# Designing a nanobody against GspG

The target is a type II secretion system protein GspG C-terminal domain-containing protein from Verrucomicrobiota.

Target sequence: MRTLLLLALLVAALPGCKKRPAPEAPASVQPATPPDPQRDLAELSMAVRAYYLSQGKHPATLDDLVQARCIYRLPTAPPGKKYAIDAKKLEAVLVDQ

Starting nanobody, numbered sequentially like the target: QVQLVESGGGLVQAGGSLRLSCAASGFTLGTADSYWYRQAPGKEREWVAAIAEGNGIARYADSVKGRFTISRDNAKNTVYLQMNSLKPEDTAVYYCNVQSISPGGSFSSYWGQGTQVTVSA

Here is the predicted structure of the unmutated complex.
Amino acid sequence: MRTLLLLALLVAALPGCKKRPAPEAPASVQPATPPDPQRDLAELSMAVRAYYLSQGKHPATLDDLVQARCIYRLPTAPPGKKYAIDAKKLEAVLVDQ
Amino acid sequence: QVQLVESGGGLVQAGGSLRLSCAASGFTLGTADSYWYRQAPGKEREWVAAIAEGNGIARYADSVKGRFTISRDNAKNTVYLQMNSLKPEDTAVYYCNVQSISPGGSFSSYWGQGTQVTVSA
């Protein structure tokens, strides 16, 4: 008697931070915008908190925020600067590179 | 027009309890992540607690874990912060914040005006 064992593929239904649609197709035509650290820090900090809320752990890198769909894209930091995560405050900060 | 109104702050002795409320109008709290922040005099605003849209999973800053509880009543469109075992270090203005992603992917963030909590030794 051969028993066909169907391994049910575990559907990875771990939604990211939120259901965040990809940018619409015209994203390839969007004009470049200069860095805006006040706006960008606010958006990144919301993404860090949303990541922690949904995943129950701190993001290890900024790219984790994109992979979990907590943010559409990482903003560009001003010259000589970079964005970093302050895990204790659950926020993004702008630091020297 | 979105409005968030905090209430329930006041003066309490160390070891006491308070319950803060954040009543929302102009949108439905169950569709947004809700947060409590606090700002003590001379300090930067810090995150305290969060509750997820929908399923209501809650997270806390390490400094308040085990003492504070965030909850949401969708029927009353209100988020609560139950604060127990209060310490003088908890003295701050407490702010309600809601964050949502609109269709099309824009973030929105709304803040209340805050409610003062003072914990005396």

All structures and binding outcomes here are computational predictions, not assay results.

## CDR2 and CDR1

Q: The binder's R59, in CDR2, packs against target Y52, L53 and G56 and hydrogen-bonds to the L53 backbone. Is R to K at position 59 tolerated without loss of affinity?

A: No, predicted affinity falls, and no reliable pose emerges. Lysine keeps the charge, so arginine's reach and flat, hydrogen-bonding tip probably matter.

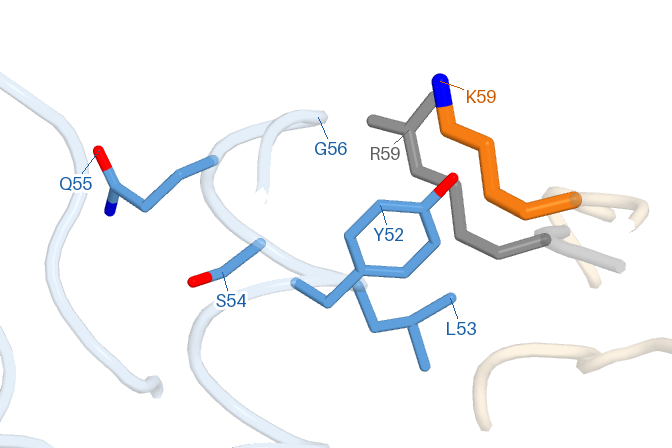
R to K at position 59 near target Y52, L53 and G56, with the old side chain gray, the new one orange and target residues blue. Throughout, dashed lines are the polar contacts of just the one model drawn; some don't hold up in repeat predictions, and the text doesn't count them.

Q: In CDR1, the binder's D33 forms a salt bridge with target K18 and touches L53. If I introduce D to M at position 33, does binding go down?

A: Yes, predicted binding drops sharply, leaving the pose uncertain. Methionine cannot pair with lysine's charge, a likely cost.

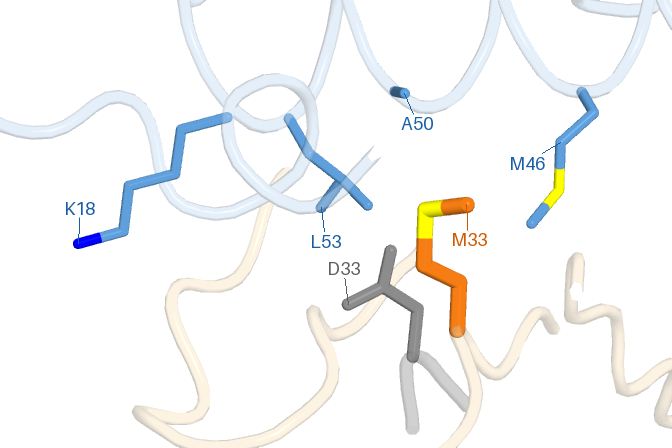
D to M at position 33, near target K18 and L53.

Q: The binder's Y35, also in CDR1, rests against target R49. Does Y to W at position 35 help or harm binding?

A: It helps in the prediction and becomes the baseline. The larger ring keeps R49 and reaches target L90, plausibly burying more nonpolar surface. In the binder's framework, W47 gains a hydrogen bond to the target's K88 backbone, while Y37 lets go of R49.

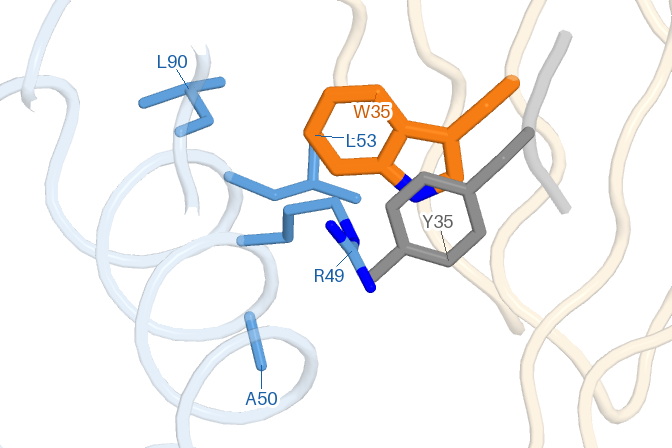
Y to W at position 35, near target R49 and L90.

Q: The binder's D33 now pairs with target K19, still touching L53. Is D to I at position 33 harmful or helpful to the complex?

A: It is predicted to be very harmful, with no dependable pose. A second hydrophobic side chain apparently cannot replace the salt bridge.

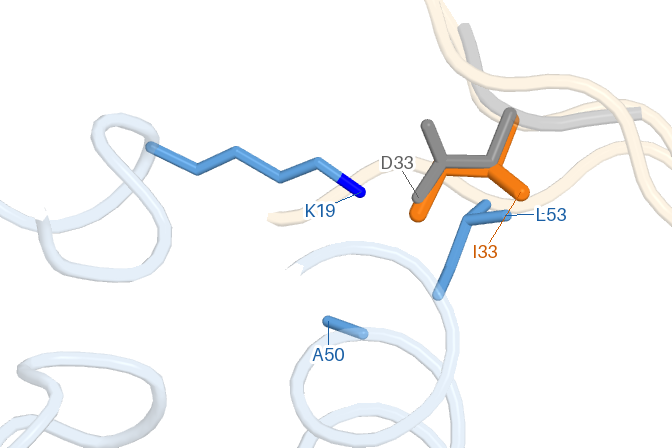
D to I at position 33, overlaid on the earlier pose near target K19 and L53.

## Contacts across the three loops

Q: In CDR3, the binder's Q99 touches target M46 and R49 and hydrogen-bonds to R49. Will Y at position 99, in place of Q, engage the target more strongly?

A: No, less strongly in the model. Tyrosine keeps only M46, perhaps because a rigid ring fits poorly beside R49.

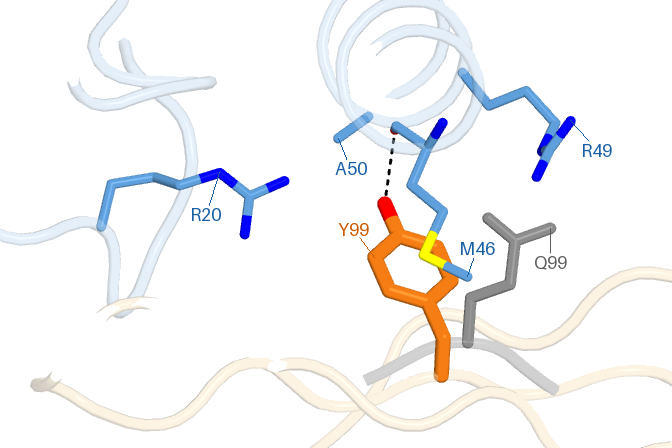
Q to Y at position 99, near target M46 and R49.

Q: Returning to the binder's D33, which contacts target K19 and L53, is D to N at position 33 tolerated?

A: No, some predicted affinity is lost. Asparagine keeps L53 but not the salt bridge. The binder's Y37 regains R49, while its W47 and Q99 lose their hydrogen bonds to the target. With shape nearly unchanged, the missing charge is the likely cause.

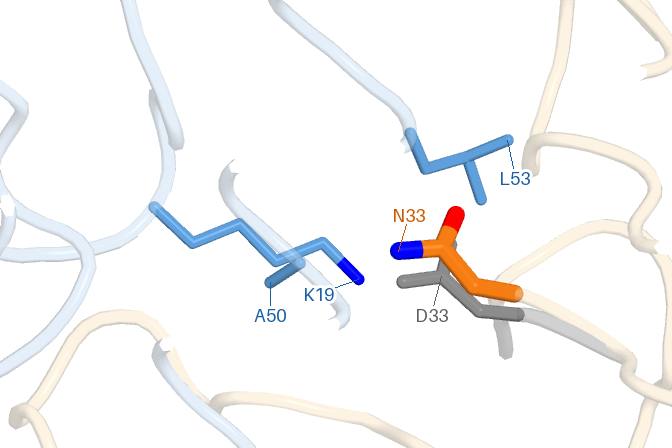
D to N at position 33, near target K19 and L53.

Q: The binder's R59 still lies against target Y52, L53 and G56. If I introduce R to T at position 59, does binding go down?

A: Yes, predicted binding falls steeply, and no convincing pose is found. Threonine is probably too short to span this patch.

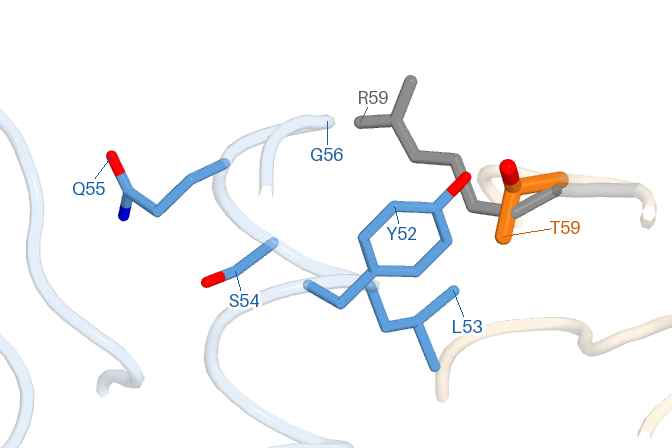
R to T at position 59, overlaid on the earlier pose near target Y52, L53 and G56.

Q: The binder's S102, in CDR3, only grazes target K19. Does S to N at position 102 help or harm?

A: Neither, really, according to the prediction, so serine stays. Asparagine makes no lasting contact, suggesting that this position contributes little.

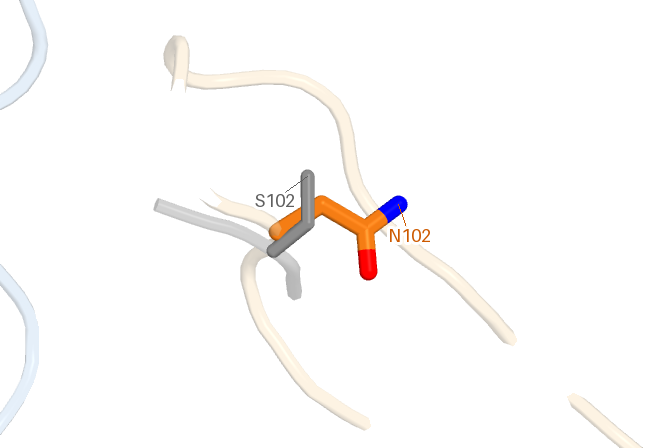
Close-up of S to N at position 102, with no target residue near enough to draw.

## Around the target's helix

Q: The binder's A52, in CDR2, sits against target L53. Is A to F at position 52 harmful or helpful?

A: Very harmful in the prediction, which settles on no trustworthy pose. There is probably no room for a ring so close to the helix.

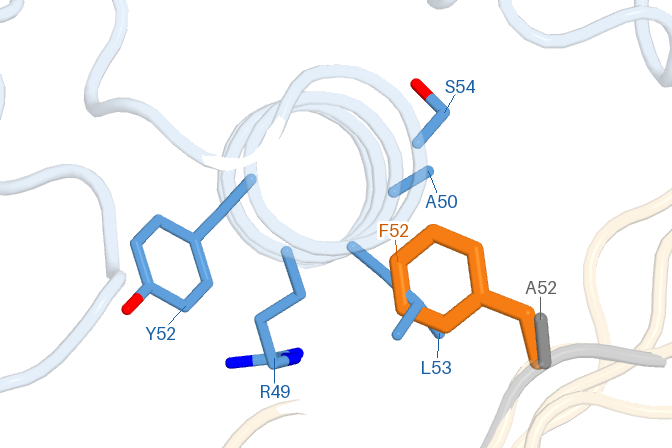
A to F at position 52, overlaid on the earlier pose near target Y52 and L53.

Q: The binder's D33 bridges to target K19 and packs beside L53. Will D to G at position 33 give stronger engagement?

A: No, computed binding weakens. The pose shifts, and glycine merely brushes L53. The binder's Y37 gains a hydrogen bond to target R49, and its W47 loses the one to target K88. Every replacement tried here removes the negative charge, which likely explains their shared decline.

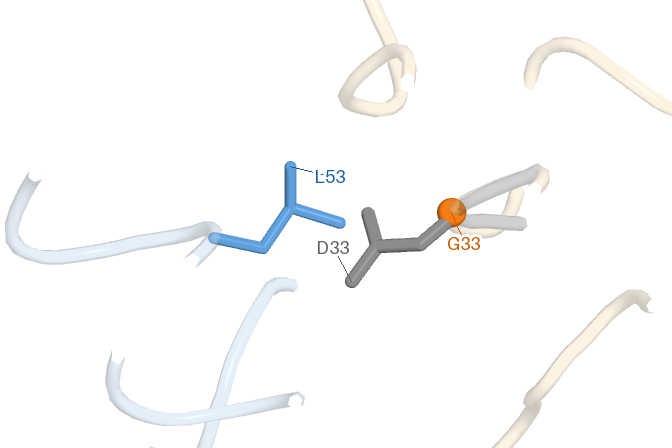
D to G at position 33 near target L53, with the old binder overlaid on the new pose.

Q: The binder's Q99 touches target M46 and hydrogen-bonds to R49. Is Q to M at position 99 tolerated?

A: Yes, and predicted affinity even improves, making this the baseline, with W35 retained. Methionine gives up the hydrogen bond but packs against target M46, R49 and A50, while the binder's F107 gains target A47 and A50. A flexible nonpolar chain seems to fit where tyrosine's ring does not.

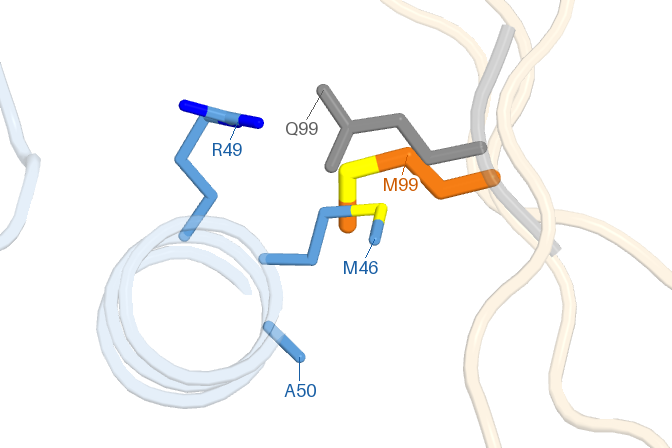
Q to M at position 99, near target M46, R49 and A50.

Q: The binder's S109, in CDR3, skims target M46. If I introduce S to Q at position 109, does binding go down?

A: No, predicted binding holds about steady, and the baseline stays. Glutamine packs against M46, and both it and the binder's N97 hydrogen-bond to target R49. The contacts do not explain why no gain follows.

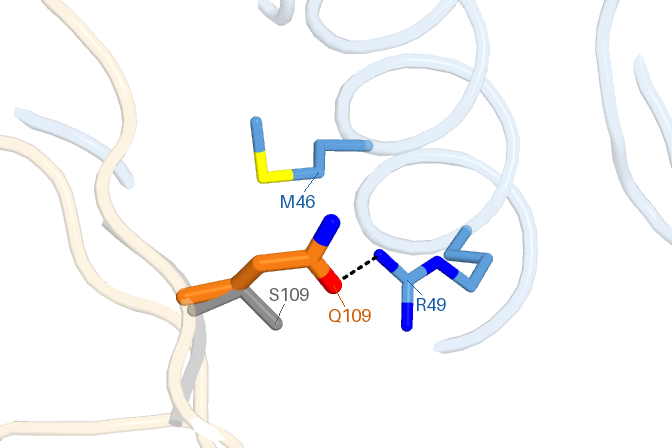
S to Q at position 109, near target M46 and R49.

Q: The binder's A52 still touches target L53. Does A to S at position 52 help or harm?

A: It harms predicted binding. Serine keeps L53, but the binder's I101 loses target K19. A hydroxyl may be unwelcome against leucine, so this spot seems to want something both small and nonpolar.

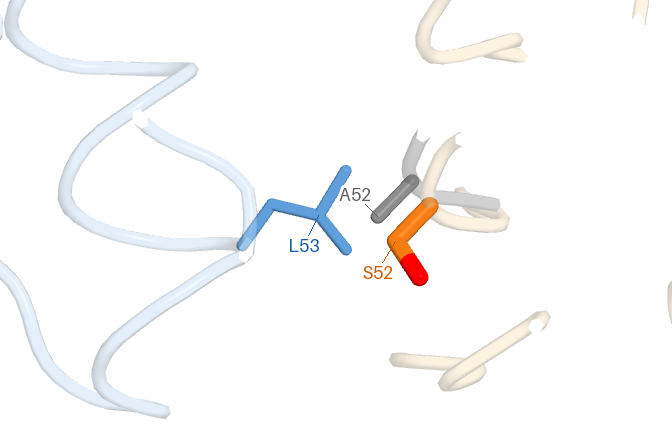
A to S at position 52, near target L53.

## Along CDR3

Q: The binder's I101 lies against target K19 and R20. Is I to P at position 101 harmful or helpful?

A: Strongly harmful in the model. Proline holds no steady contact, and the pose moves. The binder's F107 leaves target A47 and A50, its Y37 meets target K89, and its E44 nears the like-charged target D86. Proline may distort the loop as well as removing isoleucine's packing.

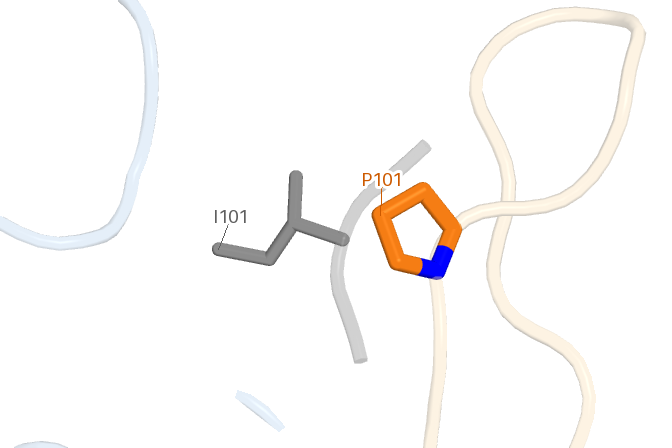
Close-up of I to P at position 101, with the old binder overlaid on the new pose and no target residue near enough to draw.

Q: The binder's S109 has only slight contact with target M46. Will S to R at position 109 engage the target more strongly?

A: No, far less strongly, by prediction. Arginine just grazes target L41, A42 and S45 in a shifted pose. The binder's I101 and F107 lose contacts, and although its Y37 gains some, its E44 again approaches target D86. Since glutamine fits, arginine's extra length or its charge near target R49 may be responsible.

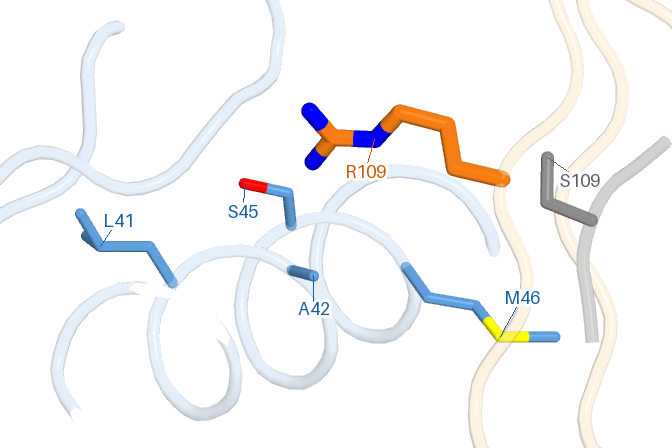
S to R at position 109, near target L41, A42, S45 and M46.

Q: The binder's S106 lightly touches target E43. Is S to D at position 106 tolerated?

A: Yes, predicted affinity is about unchanged, and serine is kept. Aspartate puts a like charge near E43, but water may screen the repulsion at this edge.

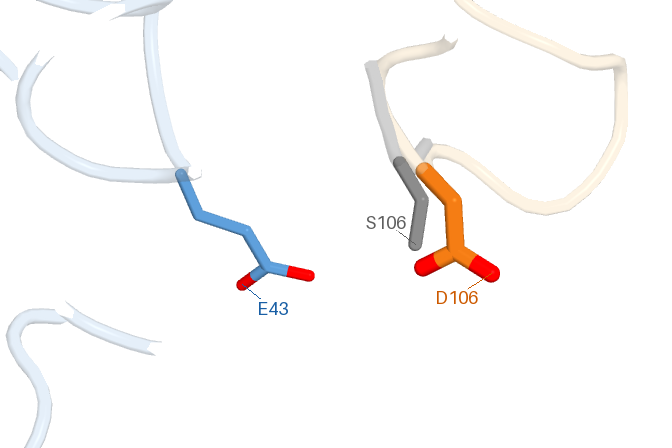
S to D at position 106, near target E43.

## What the target wants

The best design carries two mutations, Y to W at position 35 and Q to M at position 99. It is predicted to bind far better than the start, with moderate confidence in the interface.

Final sequence: QVQLVESGGGLVQAGGSLRLSCAASGFTLGTADSWWYRQAPGKEREWVAAIAEGNGIARYADSVKGRFTISRDNAKNTVYLQMNSLKPEDTAVYYCNVMSISPGGSFSSYWGQGTQVTVSA

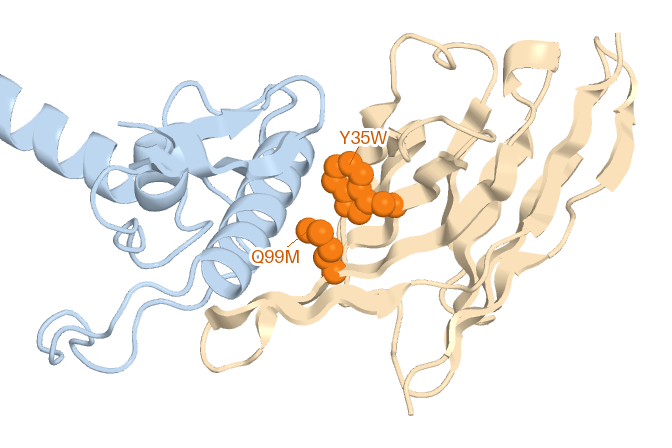
The final complex, with the target pale blue, the binder pale orange and side chains that differ from the start as orange spheres.

The predictions favor nonpolar packing along the target's helix. On the binder, that means tryptophan at 35 against target R49, L53 and L90, flexible methionine at 99 against target M46, R49 and A50, and small alanine at 52 against target L53. They also favor keeping binder D33 paired with target K19, binder R59 at the target's L53 backbone, and binder I101 against target K19 and R20. The binder's E44, W47 and F107 add contacts but were never varied.

Binder positions 102, 106 and 109 accept the polar changes N, D and Q, respectively, without predicted gain. The predictions argue against losing the charge at 33, replacing arginine at 59, bulk or a hydroxyl at 52, tyrosine at 99, proline at 101 and arginine at 109.